# Side-chain swaps in a nanobody against 5-carboxymethyl-2-hydroxymuconate Delta-isomerase

The target is 5-carboxymethyl-2-hydroxymuconate Delta-isomerase from Phyllobacteriaceae.

Target sequence: MPHITIEYSAGSSRRIDIDALARAVHSAAQSSGHFAPNVVRTFAQEANFSCVADEADDNCFVQIIMRMAPGRTREVRKEISQLVFAAAAYAVAKELERGRLGLRIDITESDPELSVSRNTLPL

Starting nanobody, numbered sequentially: EVQLLESGGGLVQPGGSLRLSCAASGFTSEVFGSSWVRQAPGKGPEWVSGINVGGGRTYYADSVKGRFTISRDNSKNTLYLQMNSLRAEDTAVYYCAKLAIDDDNQASFYRGQGTLVTVSS

The two are predicted to dock like this:
């Protein structure tokens, strides 16, 4: 069950369409073919306070953390990270082209013995 | 200098087909993934389809799955999107985008200027 958190620096929503970014990330993850249908969860959160690099006013940073169950190979996880990163990069392309944005994705794996869940959302 | 040039857009009736092309030049690093993205008037960007570096895996948004096919011709350095059974909601500017990732996992993102597709009666 992938859980995707998009964390972005304070003030980034003035320049970045966060809805479009979150939808792009979500859709790319779902279309990867490596997750069961309708199990992707995508959240976007603005930092209440942030310091980015030299703290120039226009600096933005977006980081994407995908947490998933173990069992996928390193090659599959690399493929997923690249697919989702590309979708995110397009959604924020204006800020990347301006040179005022850092964008990053990382994948982590959960411990299934430490996870408990009940999901009643439709498949 | 890296350049991506989309072509093949135009006006088409519902149910019709178009084939988009994206000619790429100027890449010095291996391209790890290529995508088509669209933006309808008044809406945010929507990722449509992607293909991995080896070409063995293709990916589609649910909204186009079964109707659109992404492909590439490495001999021509060209990415394609075959669009069939077009609907009014497919009206958008279509962009190709490419991701190059170097040995230090630093990404360079490239996109073209887009080609307009209008699906109208």
């Amino acid at each position: 069950m992938p859980h995707i958190t998009i964390e972005y620096s304070a003030g980034s929503s003035r320049r970045i369409d966060i809805d479009a970014l979150a939808r792009a990330v979500h859709s790319a993850a779902q279309s990867s073919g490596h997750f069961a249908p309708n199990v992707v969860r995508t959240f976007a959160q603005e930092a209440n306070f942030s310091c980015v690099a030299d703290e120039a006013d226009d600096n933005c940073f977006v980081q994407i953390i995908m947490r998933m169950a173990p069992g996928r190979t390193r090659e599959v996880r690399k493929e997923i990270s690249q697919l989702v990163f590309a979708a995110a990069a397009y959604a924020v392309a204006k800020e990347l082209e301006r040179g005022r944005l850092g964008l990053r994705i990382d994948i982590t794996e959960s411990d299934p013995e430490l996870s408990v869940s009940r999901n009643t959302l439709p498949l | 200098e890296v350049q991506l040039l989309e072509s093949g857009g135009g006006l088409v009736q519902p149910g019709g087909s178009l084939r988009l092309s994206c000619a790429a030049s100027g890449f010095t690093s291996e391209v790890f993934g290529s995508s088509w993205v669209r933006q309808a008037p008044g809406k945010g960007p929507e990722w449509v389809s992607g293909i991995n570096v080896g070409g063995g895996r293709t990916y589609y948004a649910d909204s186009v799955k079964g109707r659109f096919t992404i492909s590439r011709d490495n001999s021509k350095n060209t990415l394609y999107l075959q669009m069939n059974s077009l609907r009014a909601e497919d009206t958008a500017v279509y962009y190709c985008a490419k991701l190059a990732i170097d040995d230090d996992n630093q990404a360079s993102f490239y996109r073209g200027q887009g080609t307009l597709v209008t699906v109208s009666s």

None of these binders has been made or assayed, so all structures and binding effects are predictions.

## Trial 1: N52D+Y59T

The predicted affinity with N52D+Y59T marks a decline from the starting design. In the binder's CDR2, Asn52 only grazes target Glu79, whereas Tyr59 hydrogen-bonds to it and lies against target Ser32 and Leu83. The variant cannot be placed reliably. Threonine may be too short, or aspartate may repel Glu79.

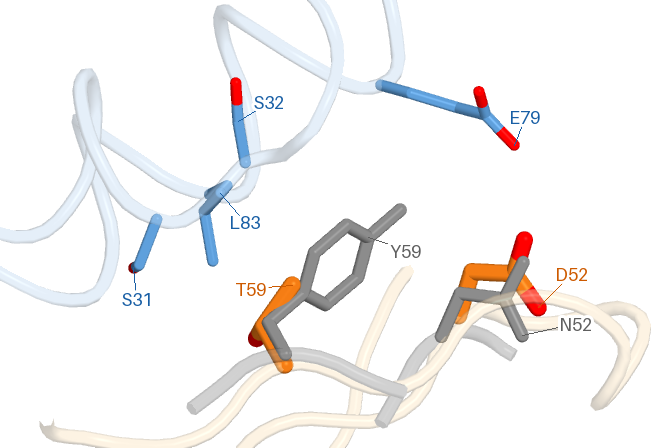
N52D+Y59T, with old side chains gray, new ones orange, and target Ser31, Ser32, Glu79 and Leu83 blue. Each close-up shows one of several predicted models, with close polar atoms joined by dashes; some don't hold up in repeat predictions, and the text doesn't count them.

## Trial 2: A107W+F109M

In essence, A107W+F109M pushes predicted binding downward. In CDR3, binder Ala107 touches target Phe85, while binder Phe109 covers target Ala89, Tyr90, Ala93 and Leu96. No dependable complex emerges, so crowding by the much larger tryptophan is only a possibility.

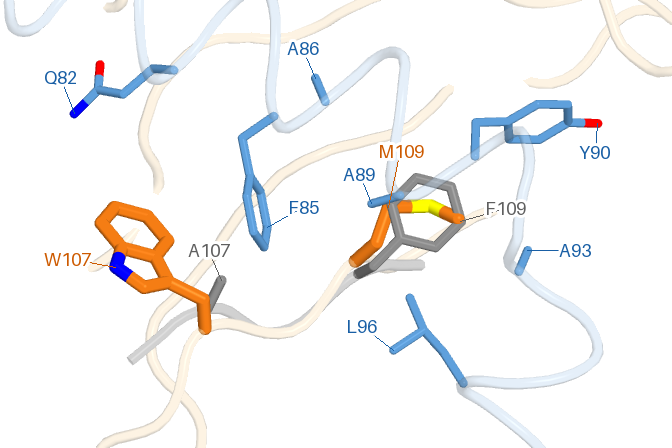
A107W+F109M beside target Phe85, Ala89, Tyr90, Ala93 and Leu96.

## Trial 3: L99Y+A107S

Judged against the current lead, L99Y+A107S confers diminished predicted binding. Binder Leu99 in CDR3 rests on target Phe85 and Ala86, and binder Ala107 shares Phe85. Both swaps bring hydroxyls to this nonpolar patch, a plausible cost, although the new contacts are uncertain.

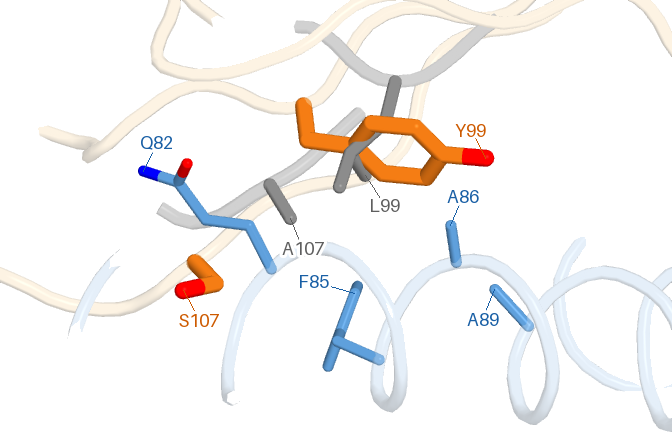
L99Y+A107S near target Gln82, Phe85, Ala86 and Ala89.

## Trial 4: R57K+L99F

Should the binder carry R57K+L99F, its affinity is expected to fall. Binder Arg57 in CDR2 makes a salt bridge to target Glu79 and hydrogen bonds to His34 and the Ser32 backbone. Lysine offers fewer hydrogen-bond donors, and phenylalanine is bulkier than leucine, but without a trustworthy structure neither can be blamed.

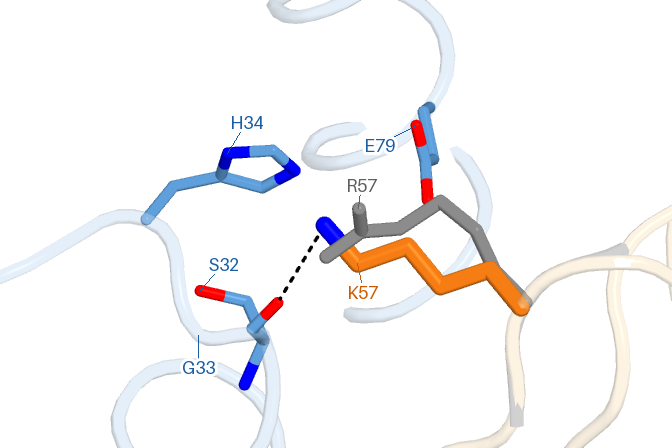
R57K with target Ser32, His34 and Glu79.

## Trial 5: L99F+F109V

The predicted affinity with L99F+F109V shows no real departure from the current lead, which is retained. Binder Phe99 keeps only target Ala86, and binder Val109 only Ala89, while the binder's framework Trp47 gains target Ser27. The broad coverage of the Phe109 ring thus seems dispensable in this pairing.

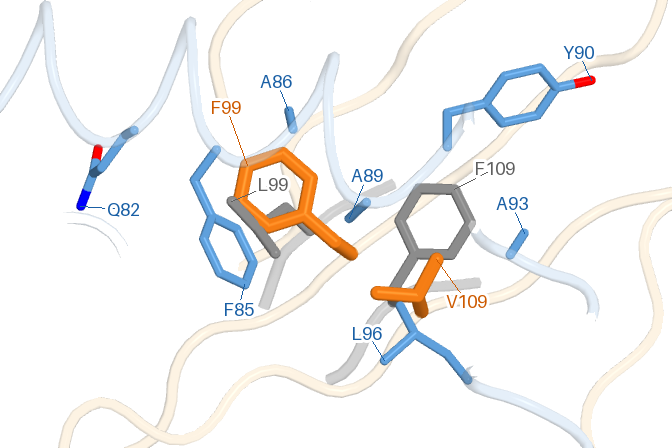
L99F+F109V beside target Phe85, Ala86, Ala89 and Tyr90.

## Trial 6: L99W

Put simply, L99W drives predicted binding down. The variant has no well-defined placement on the target. The large indole probably fits poorly where binder Leu99 meets target Phe85 and Ala86.

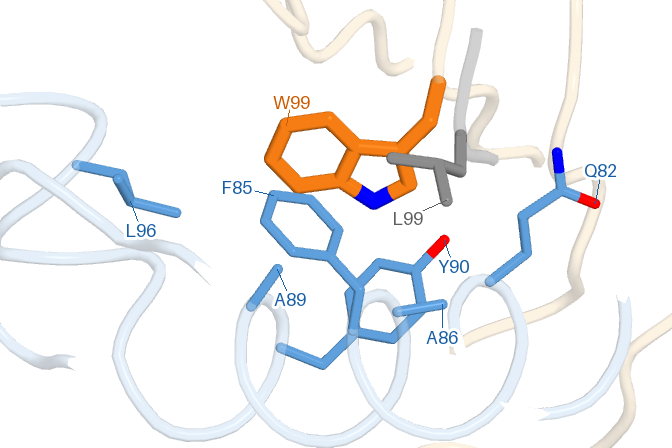
L99W near target Gln82, Phe85 and Ala86.

## Trial 7: S29L+F109D

Compared with the current lead, S29L+F109D gives weaker computed binding. Binder Ser29 in CDR1 has no stable target contact, whereas binder Phe109 occupies a largely hydrophobic patch. The new arrangement is unresolved, but a charge on that patch is the likelier cause.

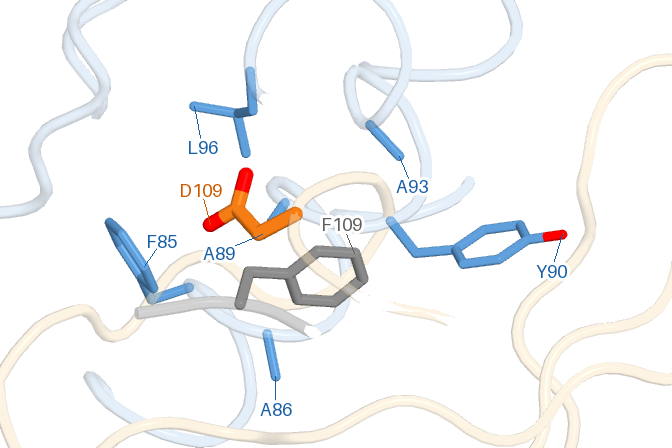
F109D, laid onto the earlier design's pose, near target Ala89, Tyr90, Ala93 and Leu96.

## Trial 8: F109D

If the binder carries F109D alone, its affinity is predicted to drop. Again no reliable complex forms, so this swap suffices to do harm. Aspartate would presumably shed water against target Ala89, Tyr90, Ala93 and Leu96 without finding a compensating charge.

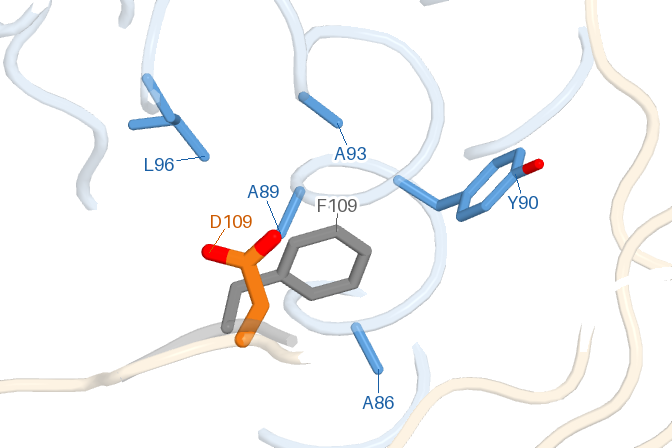
F109D beside target Ala89, Tyr90, Ala93 and Leu96.

## Trial 9: F32Y+R57K

The modelled affinity with F32Y+R57K is about level with the current lead, and neither swap is kept. Binder Tyr32 in CDR1 leans on target Gln82 as phenylalanine does. Binder Lys57 loses the bond to the target's Ser32 backbone but preserves the His34 hydrogen bond and Glu79 salt bridge, which appear sufficient.

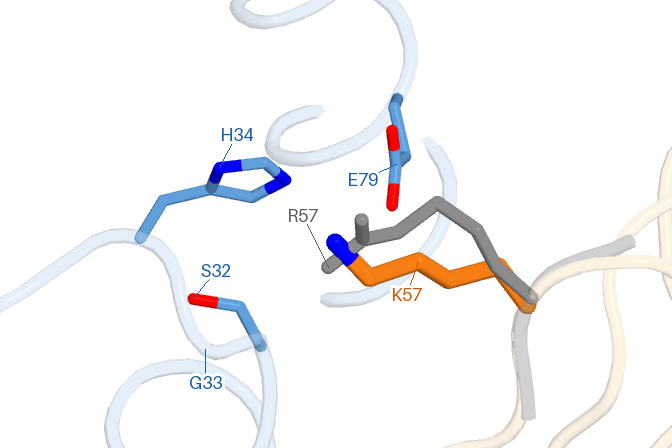
R57K near target Ser32, His34 and Glu79.

## Trial 10: R57F

In short, R57F pushes expected binding downward. The binding geometry becomes uncertain. Phenylalanine can neither pair with target Glu79 nor replace arginine's hydrogen bonds, which suggests that this position needs a positively charged donor.

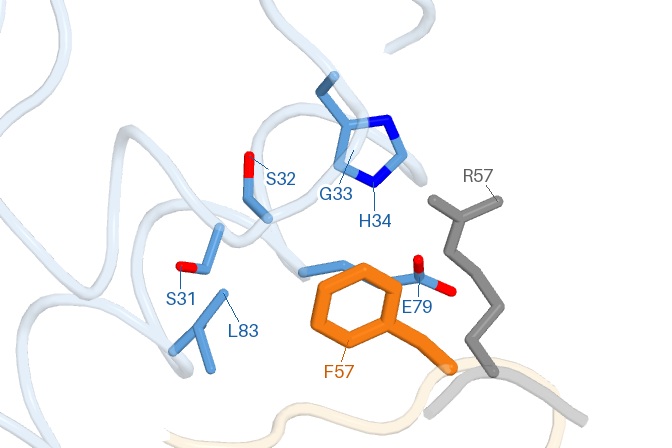
R57F among target Ser32, His34, Glu79 and Leu83.

## Trial 11: Y59E+F109L

Set against the current lead, Y59E+F109L confers reduced predicted binding. Glutamate replaces the binder's Tyr59 ring with a negative charge near target Glu79, while leucine keeps position 109 hydrophobic. Repulsion is a reasonable guess, but the swaps are not separated and no credible structure results.

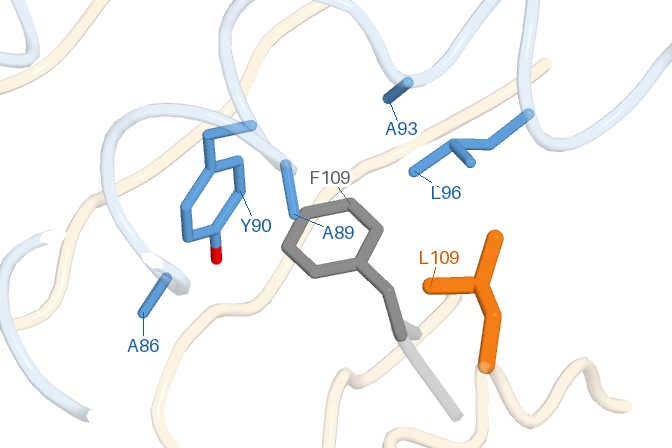
F109L beside target Ala89, Tyr90, Ala93 and Leu96.

## Trial 12: G33L

Should the binder carry G33L, its affinity is predicted to rise, and this variant becomes the current lead. Binder Gly33 in CDR1 makes no lasting contact, but leucine reaches target Leu83 and Ala86. It probably fills vacant space over a nonpolar helix face.

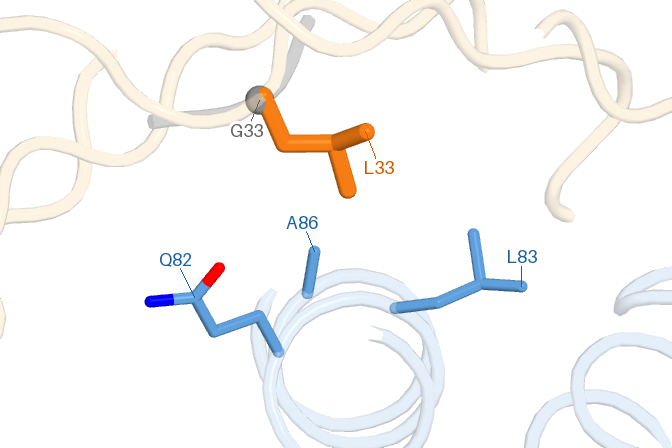
G33L with target Gln82, Leu83 and Ala86.

## Trial 13: F32N+R57K

The predicted affinity with F32N+R57K marks a large improvement over the current lead, and both swaps join G33L. Binder Asn32 only brushes target Gln82, against which Phe32 rests. Binder Lys57, like arginine, lies against target Glu79 and forms a salt bridge with it, and the binder's framework Pro45 gains target Ala20. These modest changes do not explain so large a gain.

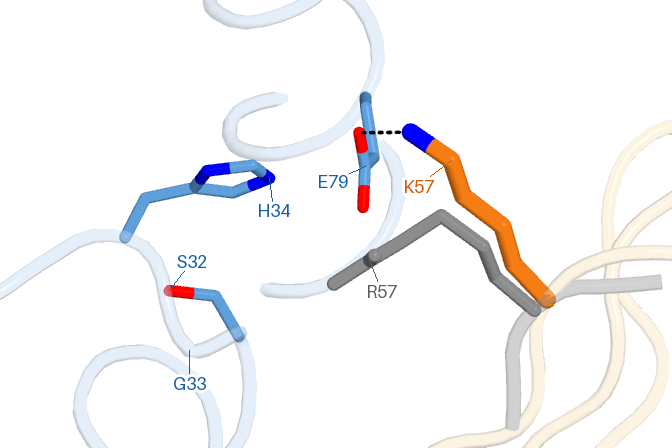
R57K beside target Ser32, His34 and Glu79.

## Trial 14: N32L+L99F

Overall, N32L+L99F sends predicted binding sharply downward. Binder residue 32 still only skims target Gln82, while binder Phe99 keeps Gln82 and Phe85 but loses Ala86. Binder Pro45, Ile101 and Arg111 also lose their packing against target Ala20, Gln82 and Ala93, respectively. The ring may shift the binder, though leucine at 32 could also contribute.

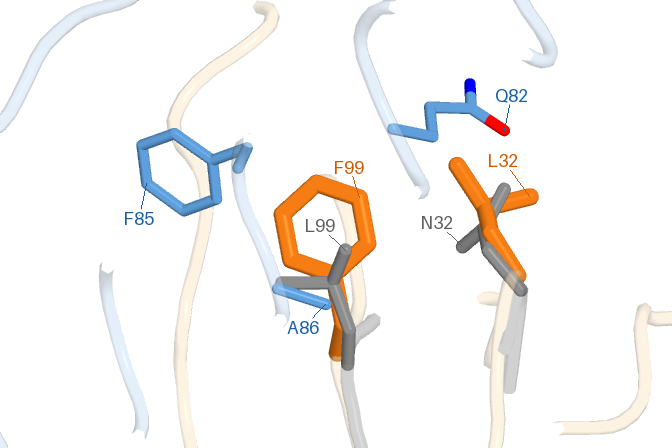
N32L+L99F near target Gln82, Phe85 and Ala86.

## Trial 15: K57R+F109Y

Judged against the current lead, K57R+F109Y confers essentially no change in predicted binding and is not adopted. Binder Arg57 keeps target Glu79 and adds a hydrogen bond to the Ser32 backbone. Binder Tyr109 trades target Ala89 and Tyr90 for Ala93, and binder Arg111 loses both Ala93 and its salt bridge to target Glu97. Gains and losses may cancel.

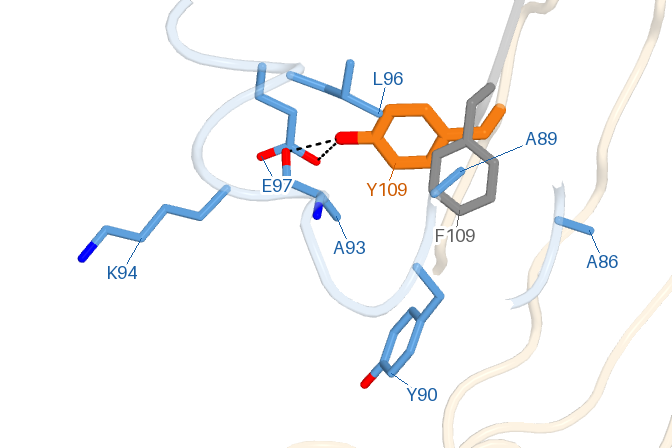
F109Y among target Ala89, Tyr90, Ala93 and Glu97.

## Trial 16: I101V+F109V

If the binder carries I101V+F109V, its affinity is expected to rise, and both CDR3 swaps are kept. Binder Val101 retains target Gln82, and binder Val109 retains Ala89 and Tyr90. Target Tyr90 leaves binder Pro45 and Tyr95 for Ser35 and Ala97, and gains a hydrogen bond to the binder's Leu99 backbone. Pro45 also loses target Ala20. Smaller side chains may let Tyr90 settle differently, though neither swap can be credited alone.

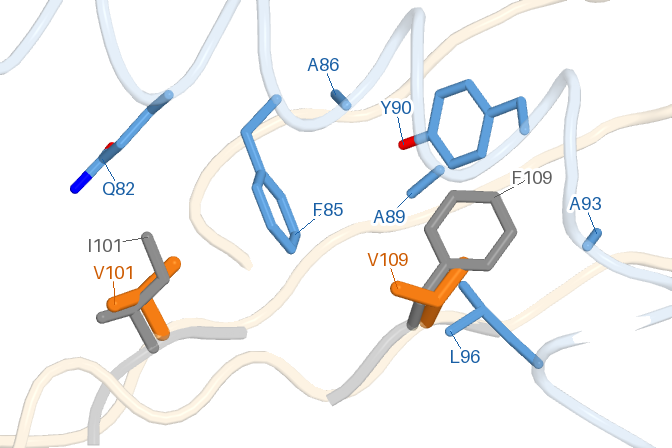
I101V+F109V beside target Gln82, Phe85, Ala89 and Tyr90.

## F32N+G33L+R57K+I101V+F109V

The best design overall carries these five swaps. Its complex is modelled with confidence, and its predicted binding is far better than that of the starting nanobody.

Final sequence: EVQLLESGGGLVQPGGSLRLSCAASGFTSEVNLSSWVRQAPGKGPEWVSGINVGGGKTYYADSVKGRFTISRDNSKNTLYLQMNSLRAEDTAVYYCAKLAVDDDNQASVYRGQGTLVTVSS

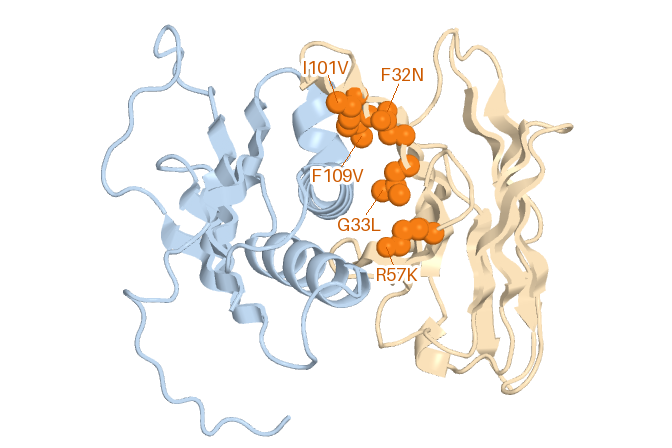
The whole final complex, with the target pale blue, the binder pale orange and the side chains changed from the start as orange spheres.

## What the predictions favor

The predictions favor a binder that covers the target's helical surface from Glu79 to Ala91 with mostly hydrophobic side chains. The binder's Trp47 spans this surface and the helix bearing target Ser27, Ala28 and Ser31. Binder Ser35, Val37, Trp47, Ala97 and Val109 surround target Tyr90. Aliphatic residues suit the binder's loops: leucine at 33 and 99, valine at 101 and 109, and alanine at 107.

At the polar edge, target Glu79 is best met by lysine or arginine at binder position 57 and tyrosine at 59. Position 32 needs no ring, although asparagine's advantage appears only alongside R57K.

The clearest things to avoid in the binder are aspartate at 109, tryptophan at 99 and phenylalanine at 57, each of which lowers predicted binding by itself. Other aromatics at 99 and replacements of Tyr59 or Ala107 never accompany a gain, but that evidence comes only from paired swaps.